Reading the interface between a minibinder and a BrnT family toxin

The binder covered a largely hydrophobic stretch of β-strands, bordered by loops carrying acidic side chains, on a BrnT family toxin from Caulobacterales. All structures and outcomes described here were computed, and none was confirmed by experiment.

Target sequence: MKVGFDPGKDASNRAKHGLSLADADLGDWKAAFIALDDRRDYGEFRWYAYLPIDGRVHVAIYTERGDVTWMISLRRANAREVRKYDELRRR

Starting binder, 65 residues: DKTEKKKLKKFLAIAKEIAERLGSETLLKMVNQVTKPLKKGPKIFNNKPIRTKLLDKIDKEIEKQ

Backbone model:
Amino acid sequence: MKVGFDPGKDASNRAKHGLSLADADLGDWKAAFIALDDRRDYGEFRWYAYLPIDGRVHVAIYTERGDVTWMISLRRANAREVRKYDELRRR
Amino acid sequence: DKTEKKKLKKFLAIAKEIAERLGSETLLKMVNQVTKPLKKGPKIFNNKPIRTKLLDKIDKEIEKQ
């Protein structure tokens, strides 16, 4: 897949979460669940994803820009989010 | 589930046709922003915000006519 991001956002994400936004390319997107992130009016569609990376559920925020998956943030899921992922997978 | 995915695909096809009839590139871009994730493998698990935002945009584009 084609992954893009702002270098400043990548540096911030590494500082906050210990993860590069580029790590989204390692994710199992076929096993991911997404919903529209409607917490604010971003002026664009932003996706909220439960994304397995190396067997661990992560939370990714991203948008589609052409054929590029434009990453905004990436972090490990907390326990509640892992349970939500397990619930979605069993549906 | 399969029913919700099927409903969303039908809705997106209708919204695309409306965008084409109205000549609205912005509505078409919004439709494509949903259609592209559906093709990449991830599953959408909550369709309501998508439907709401697209219906609001359709209403606004119709008002411009």

The binder met this surface with its second helix, its third helix and the loop between them. In the loop, Lys43 and Phe45 formed backbone hydrogen bonds along the edge of a target strand, at Ala32 and Ile34. The helices lay against target Leu36, Phe45 and Trp47, while binder Lys40 formed a salt bridge with target Glu64. Both chains had a Phe45, so the two need to be kept apart. Each candidate was made by editing the binder and was compared with the template, the best design up to that point.

The first candidate combined p.Val34Ile, p.Gly41Tyr and p.Pro42Glu, and the modelled interaction became weaker. In the loop, the new Tyr41 hydrogen-bonded to target Tyr62 and Glu64, but Glu42 reached only target Lys30, where proline had rested against Trp29, Ala32 and Ile34. In the second helix, binder positions 34 and 37 both lost touch with target Trp47. The new polar contacts apparently did not repay the lost hydrophobic ones.

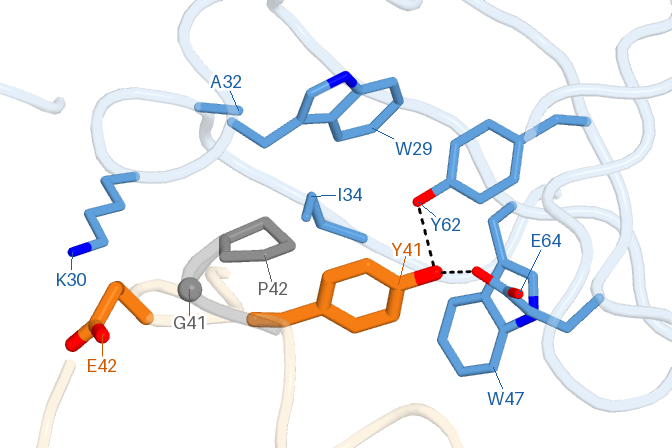
Binder edits p.Gly41Tyr and p.Pro42Glu near target Trp29, Lys30, Tyr62 and Glu64, with old side chains in gray, new ones in orange and target residues in blue. Only one of the repeated predictions is pictured each time, with dashes for its possible hydrogen bonds; a bond that most other predictions lack is treated as absent in the text.

With p.Lys43Thr and p.Asn46Asp in the loop, the modelled interaction grew stronger, and this candidate became the template. Like the lysine, Thr43 touched target Phe33 and made backbone hydrogen bonds with Ala32 and Ile34. Position 46 still only grazed the target. These unchanged contacts did not explain the gain, although threonine's preference for an extended backbone may have suited the strand pairing.

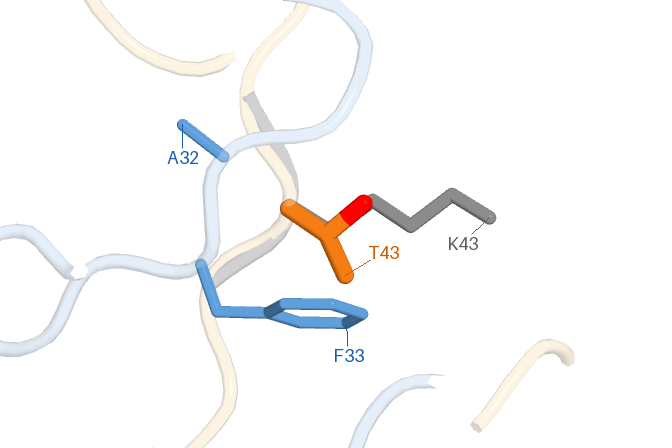
Binder edit p.Lys43Thr beside target Ala32 and Phe33.

The pair p.Lys40Arg and p.Ile44Thr left the modelled interaction far weaker, and the binder could no longer be placed reliably. In the template, Lys40 had bonded to target Glu64 and Thr69, and Ile44 had lain against target Ile34 and Trp47. Arginine kept the charge in a different shape, while threonine brought a hydroxyl to a greasy site. Either could have been responsible.

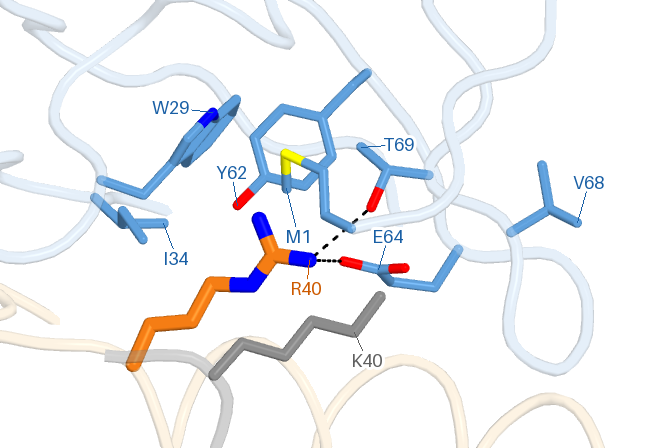
Binder edit p.Lys40Arg with target Tyr62, Glu64 and Thr69.

Combining p.Phe45Tyr, p.Ile50Asn and p.Lys53Glu also weakened the modelled interaction greatly, leaving the binding mode uncertain. The loop's Phe45 had nestled among target Phe33, Ile34, Ala35, Tyr50 and Leu88. From the third helix, Ile50 had covered target Leu36 and Trp47, and Lys53 had leaned on target Leu36 and Phe45. Each edit put a polar group or negative charge near nonpolar surface, a plausible shared cost.

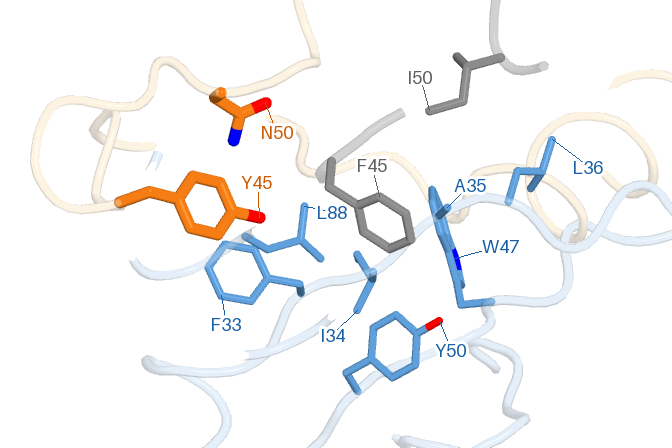
Binder edits p.Phe45Tyr and p.Ile50Asn, overlaid on the template's pose, with target Phe33, Leu36, Trp47 and Tyr50.

A candidate carrying p.Asp1Phe, p.Pro49Arg and p.Lys53Arg gave a weaker modelled interaction. At the binder's amino terminus, Phe1 reached target Phe33 and Arg91. In the third helix, Arg49 added a salt bridge to target Asp38, and Arg53 kept the lysine's partners. However, binder Ile44 parted from target Trp47 and binder Ile50 from target Leu36, which may have outweighed the additions.

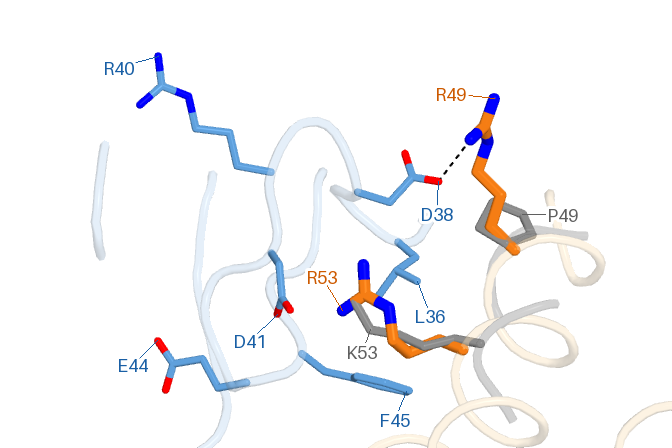
Binder edits p.Lys53Arg and p.Pro49Arg near target Leu36, Asp38 and Phe45.

Introducing p.Thr43Phe and p.Lys53Tyr made the modelled interaction much weaker. Phe43 retained the backbone bonds and the contact with target Phe33, and Tyr53 still lay against target Leu36 and Phe45. The bulky rings found no new partners, but the contacts offered no clear reason for so large a loss.

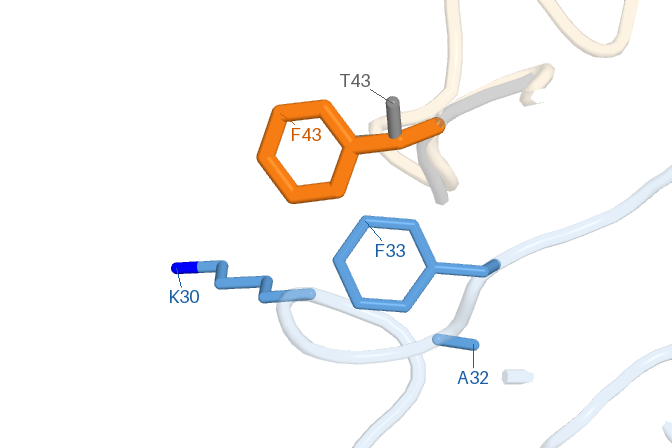
Binder edit p.Thr43Phe near target Lys30, Ala32 and Phe33.

After p.Asp1Asn and p.Phe45Arg, the modelled interaction was weaker. Position 1 lost its faint contact with target Arg91. Arg45 kept the backbone bond to target Ile34 and most of the ring's neighbours, but missed Tyr50. A charged group probably sat poorly in this hydrophobic pocket, though its effect was not isolated.

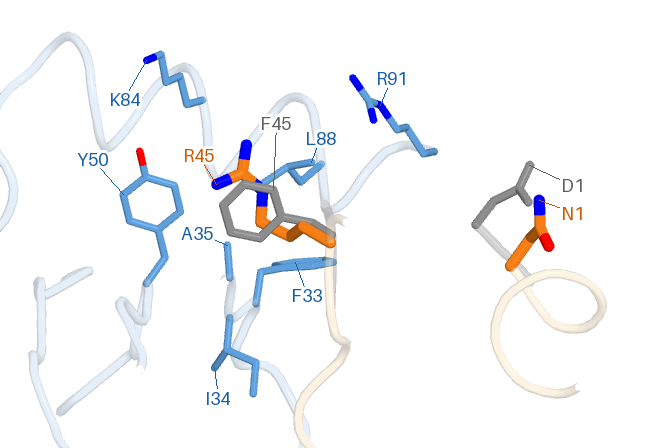
Binder edits p.Phe45Arg and p.Asp1Asn with target Phe33, Tyr50, Leu88 and Arg91.

The loop edits p.Thr43Ile and p.Phe45Ile together weakened the modelled interaction. Both isoleucines kept their predecessors' partners, and binder Lys36 gained a salt bridge with target Glu64. Yet binder Ile44, between the edits, lost target Trp47, and binder Pro49 lost target Asp38. The changed side-chain shapes may have shifted how the loop was seated.

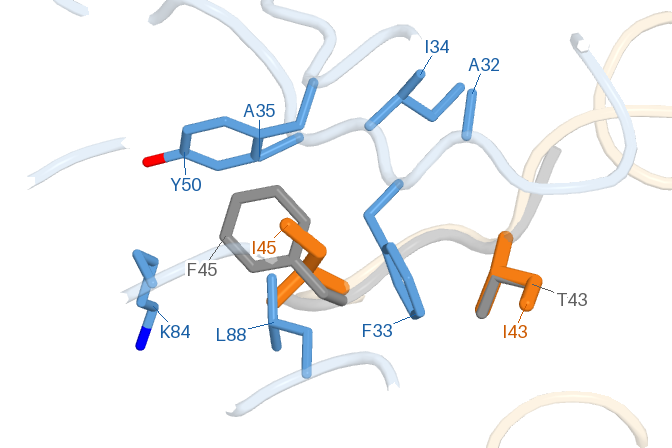
Binder edits p.Phe45Ile and p.Thr43Ile near target Phe33, Ile34, Tyr50 and Leu88.

A far weaker modelled interaction followed p.Pro37Asp, p.Ile44Thr and p.Phe45Asn, with no trustworthy arrangement of the two chains. Pro37, in the second helix, and Ile44 had both touched target Trp47, while binder Phe45 had occupied the pocket by target Phe33. Making all of them polar presumably removed much of the hydrophobic contact holding the binder in place.

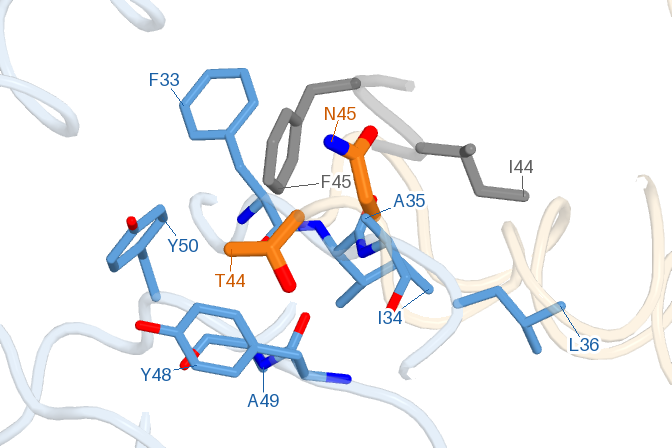
Binder edits p.Phe45Asn and p.Ile44Thr, overlaid on the template's pose, with target Phe33, Ile34 and Tyr50.

On its own, p.Phe45Lys made the modelled interaction far weaker. Like arginine, lysine preserved the backbone bond to target Ile34 and touched Phe33, Ala35 and Leu88, but not Tyr50. Here the loss belonged to a single edit. The likely cause was the exchange of a flat nonpolar ring for a flexible, charged chain, which is costly to shield from water.

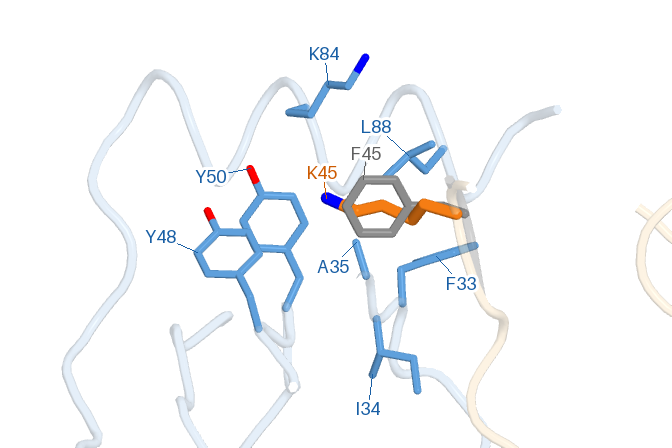
Binder edit p.Phe45Lys among target Phe33, Ala35, Tyr50 and Leu88.

The single edit p.Pro42Val strengthened the modelled interaction and was carried into the template. The template's proline had touched target Ala32 and Ile34, whereas valine touched Trp29 and Ile34. Binder Thr43 gave up its backbone bond to target Ala32, but the second helix gained contacts, including Val34 with target Trp47 and Pro37 with target Ile34. Valine probably let the loop and helix settle better on the hydrophobic surface.

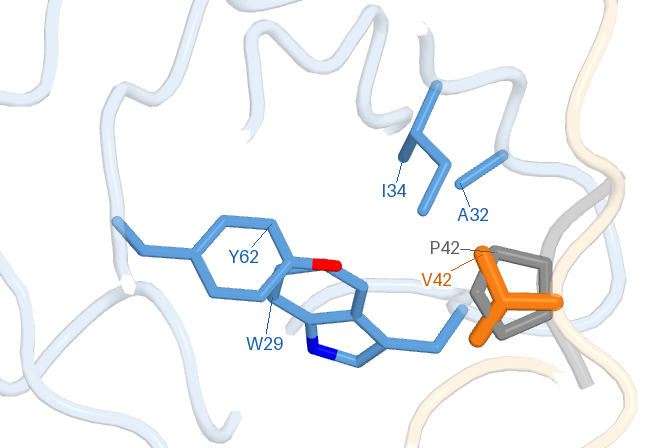
Binder edit p.Pro42Val near target Trp29, Ala32 and Ile34.

Next came p.Lys36Ala, p.Ile50Val and p.Lys57Gln, which gave a stronger modelled interaction and a new template. In the second helix, Ala36 stayed against target Glu64 but lacked the lysine's hydrogen bond to the Gly66 backbone. In the third, Val50 kept target Trp47 and released Leu36, while position 57 had no lasting contact before or after. The gain was not evident from the contacts and could not be credited to any one edit.

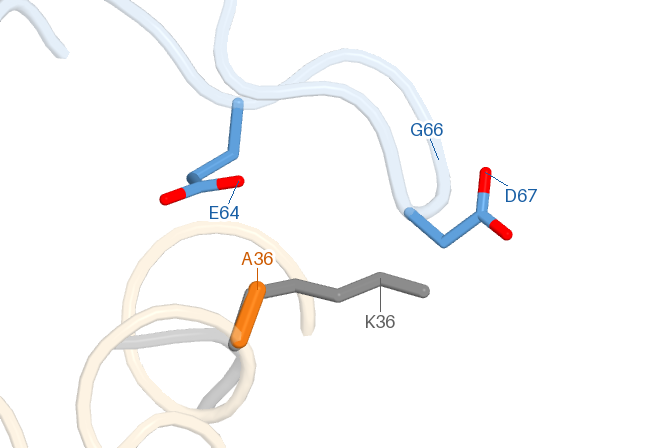
Binder edit p.Lys36Ala beside target Glu64, Gly66 and Asp67.

The charge reversal p.Lys39Glu left the modelled interaction essentially unchanged, and the template was retained. Neither side chain at this position in the second helix made steady contact with the target, which probably explained the indifference.

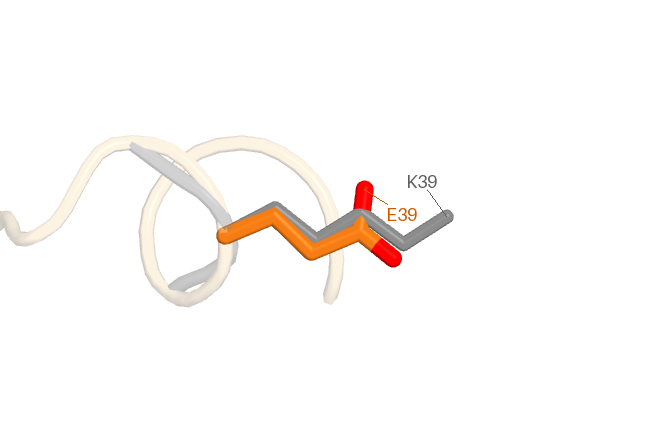
Binder edit p.Lys39Glu, with no target residue near enough to show.

When p.Val34Trp, p.Phe45Ile and p.Lys53Ile were combined, the modelled interaction weakened sharply. Trp34 added target Leu36 to the valine's partners, but Ile45 lost target Ala35 and Ile53 lost target Leu36. Binder Gln33 also lost hydrogen bonds to target Trp47 and Thr63. The large tryptophan may have displaced its helix, although the other edits could have contributed.

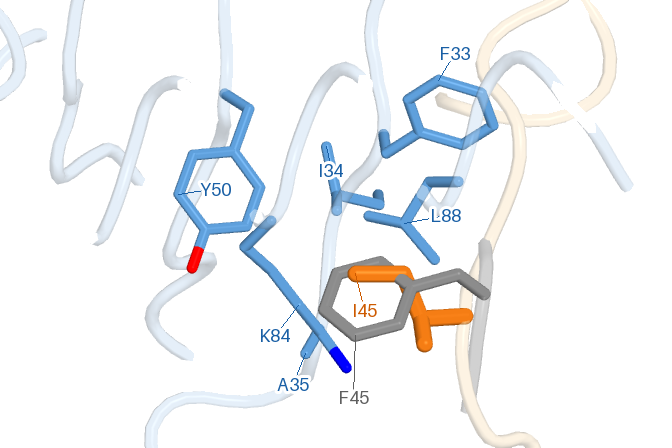
Binder edit p.Phe45Ile with target Phe33, Ala35, Tyr50 and Leu88.

With p.Thr26Lys, the modelled interaction stayed about the same, so the edit was not kept. This site in the second helix did not engage the target with either threonine or lysine, and the added charge found no partner there.

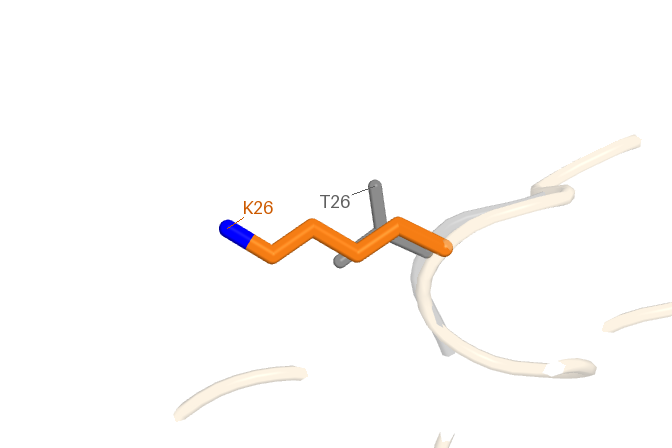
Binder edit p.Thr26Lys, with no target residue close enough to draw.

The edits p.Gly41Trp, p.Ile44Gln and p.Val50Tyr produced a much weaker modelled interaction and no dependable placement. Gly41 had only brushed target Trp29 and Lys30, while Ile44 and Val50 had both lain against target Trp47. Large rings at compact sites may have caused crowding, and glutamine made position 44 polar, as threonine had.

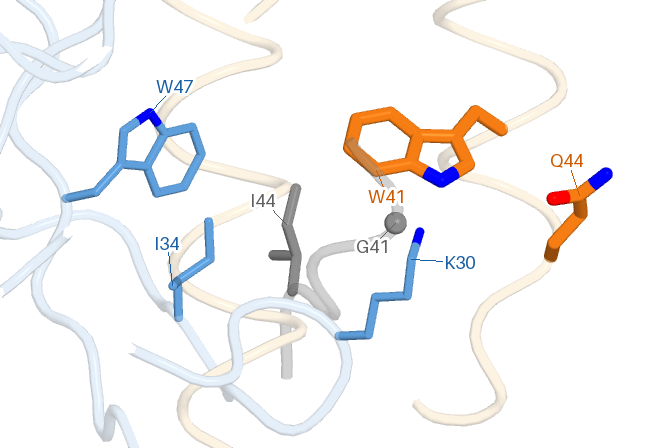
Binder edits p.Ile44Gln and p.Gly41Trp, overlaid on the template's pose, with target Lys30, Ile34 and Trp47.

Pairing p.Phe45Thr with p.Pro49Lys made no appreciable difference to the modelled interaction, and the template stood. Thr45 lost target Ala35 and Tyr50, but kept Phe33 and Leu88 and made an additional hydrogen bond to the backbone of target Ile34. Lys49 formed a salt bridge with target Asp38, binder Lys60 formed another with target Asp41, and binder Asp46 bonded to the backbone of target Leu36. These polar gains may have offset the missing ring.

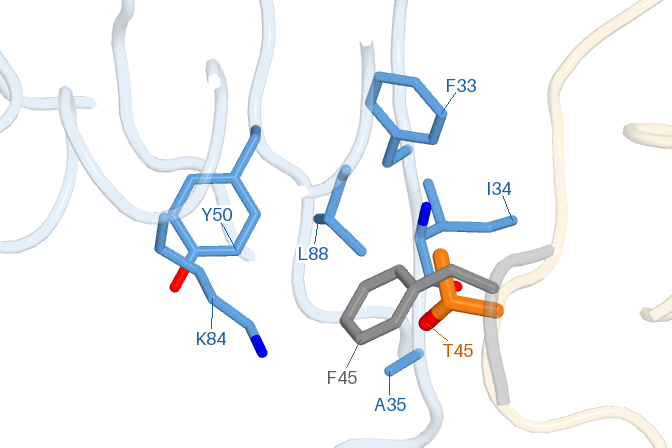
Binder edit p.Phe45Thr near target Phe33, Ile34, Tyr50 and Leu88.

The best design overall carried p.Lys36Ala, p.Pro42Val, p.Lys43Thr, p.Asn46Asp, p.Ile50Val and p.Lys57Gln. Its modelled interaction was far stronger than that of the starting binder, and its interface was predicted with confidence.

Final binder: DKTEKKKLKKFLAIAKEIAERLGSETLLKMVNQVTAPLKKGVTIFDNKPVRTKLLDQIDKEIEKQ

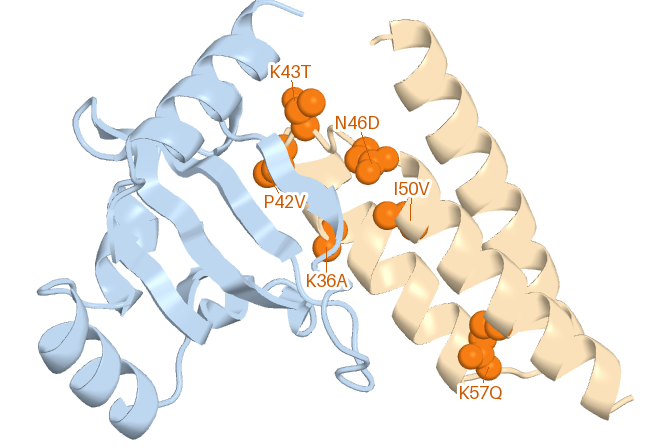
The whole final complex, with the target in pale blue, the binder in pale orange and side chains that differ from the start as orange spheres.

On this target, the predictions favored a binder loop that paired its backbone with target Ile34 and placed nonpolar side chains alongside it. Valine at binder position 42 met target Trp29 and Ile34, isoleucine at 44 met Ile34 and Trp47, and phenylalanine at 45 occupied the pocket lined by Phe33, Tyr50 and Leu88. Threonine at 45 matched phenylalanine only in company with Lys49. At 43, threonine fared better than larger residues, always alongside other edits.

The favored helices brought compact hydrophobic residues, Val34, Pro37 and Val50, to target Trp47, and laid Met30, Lys53 and Leu54 against target Phe45. Binder Gln33 and Lys40 supplied polar contacts around target Glu64, while binder positions 26 and 39 tolerated changes in charge.

The predictions argued most directly against positive charge at binder position 45. On the less certain evidence of combined edits, they also disfavored polar residues at 44, bulky rings at 34, 41, 43 and 50, replacement of Lys53, and new salt bridges or hydrogen bonds that came with a loss of the loop's hydrophobic contacts around target Ile34 and Trp47.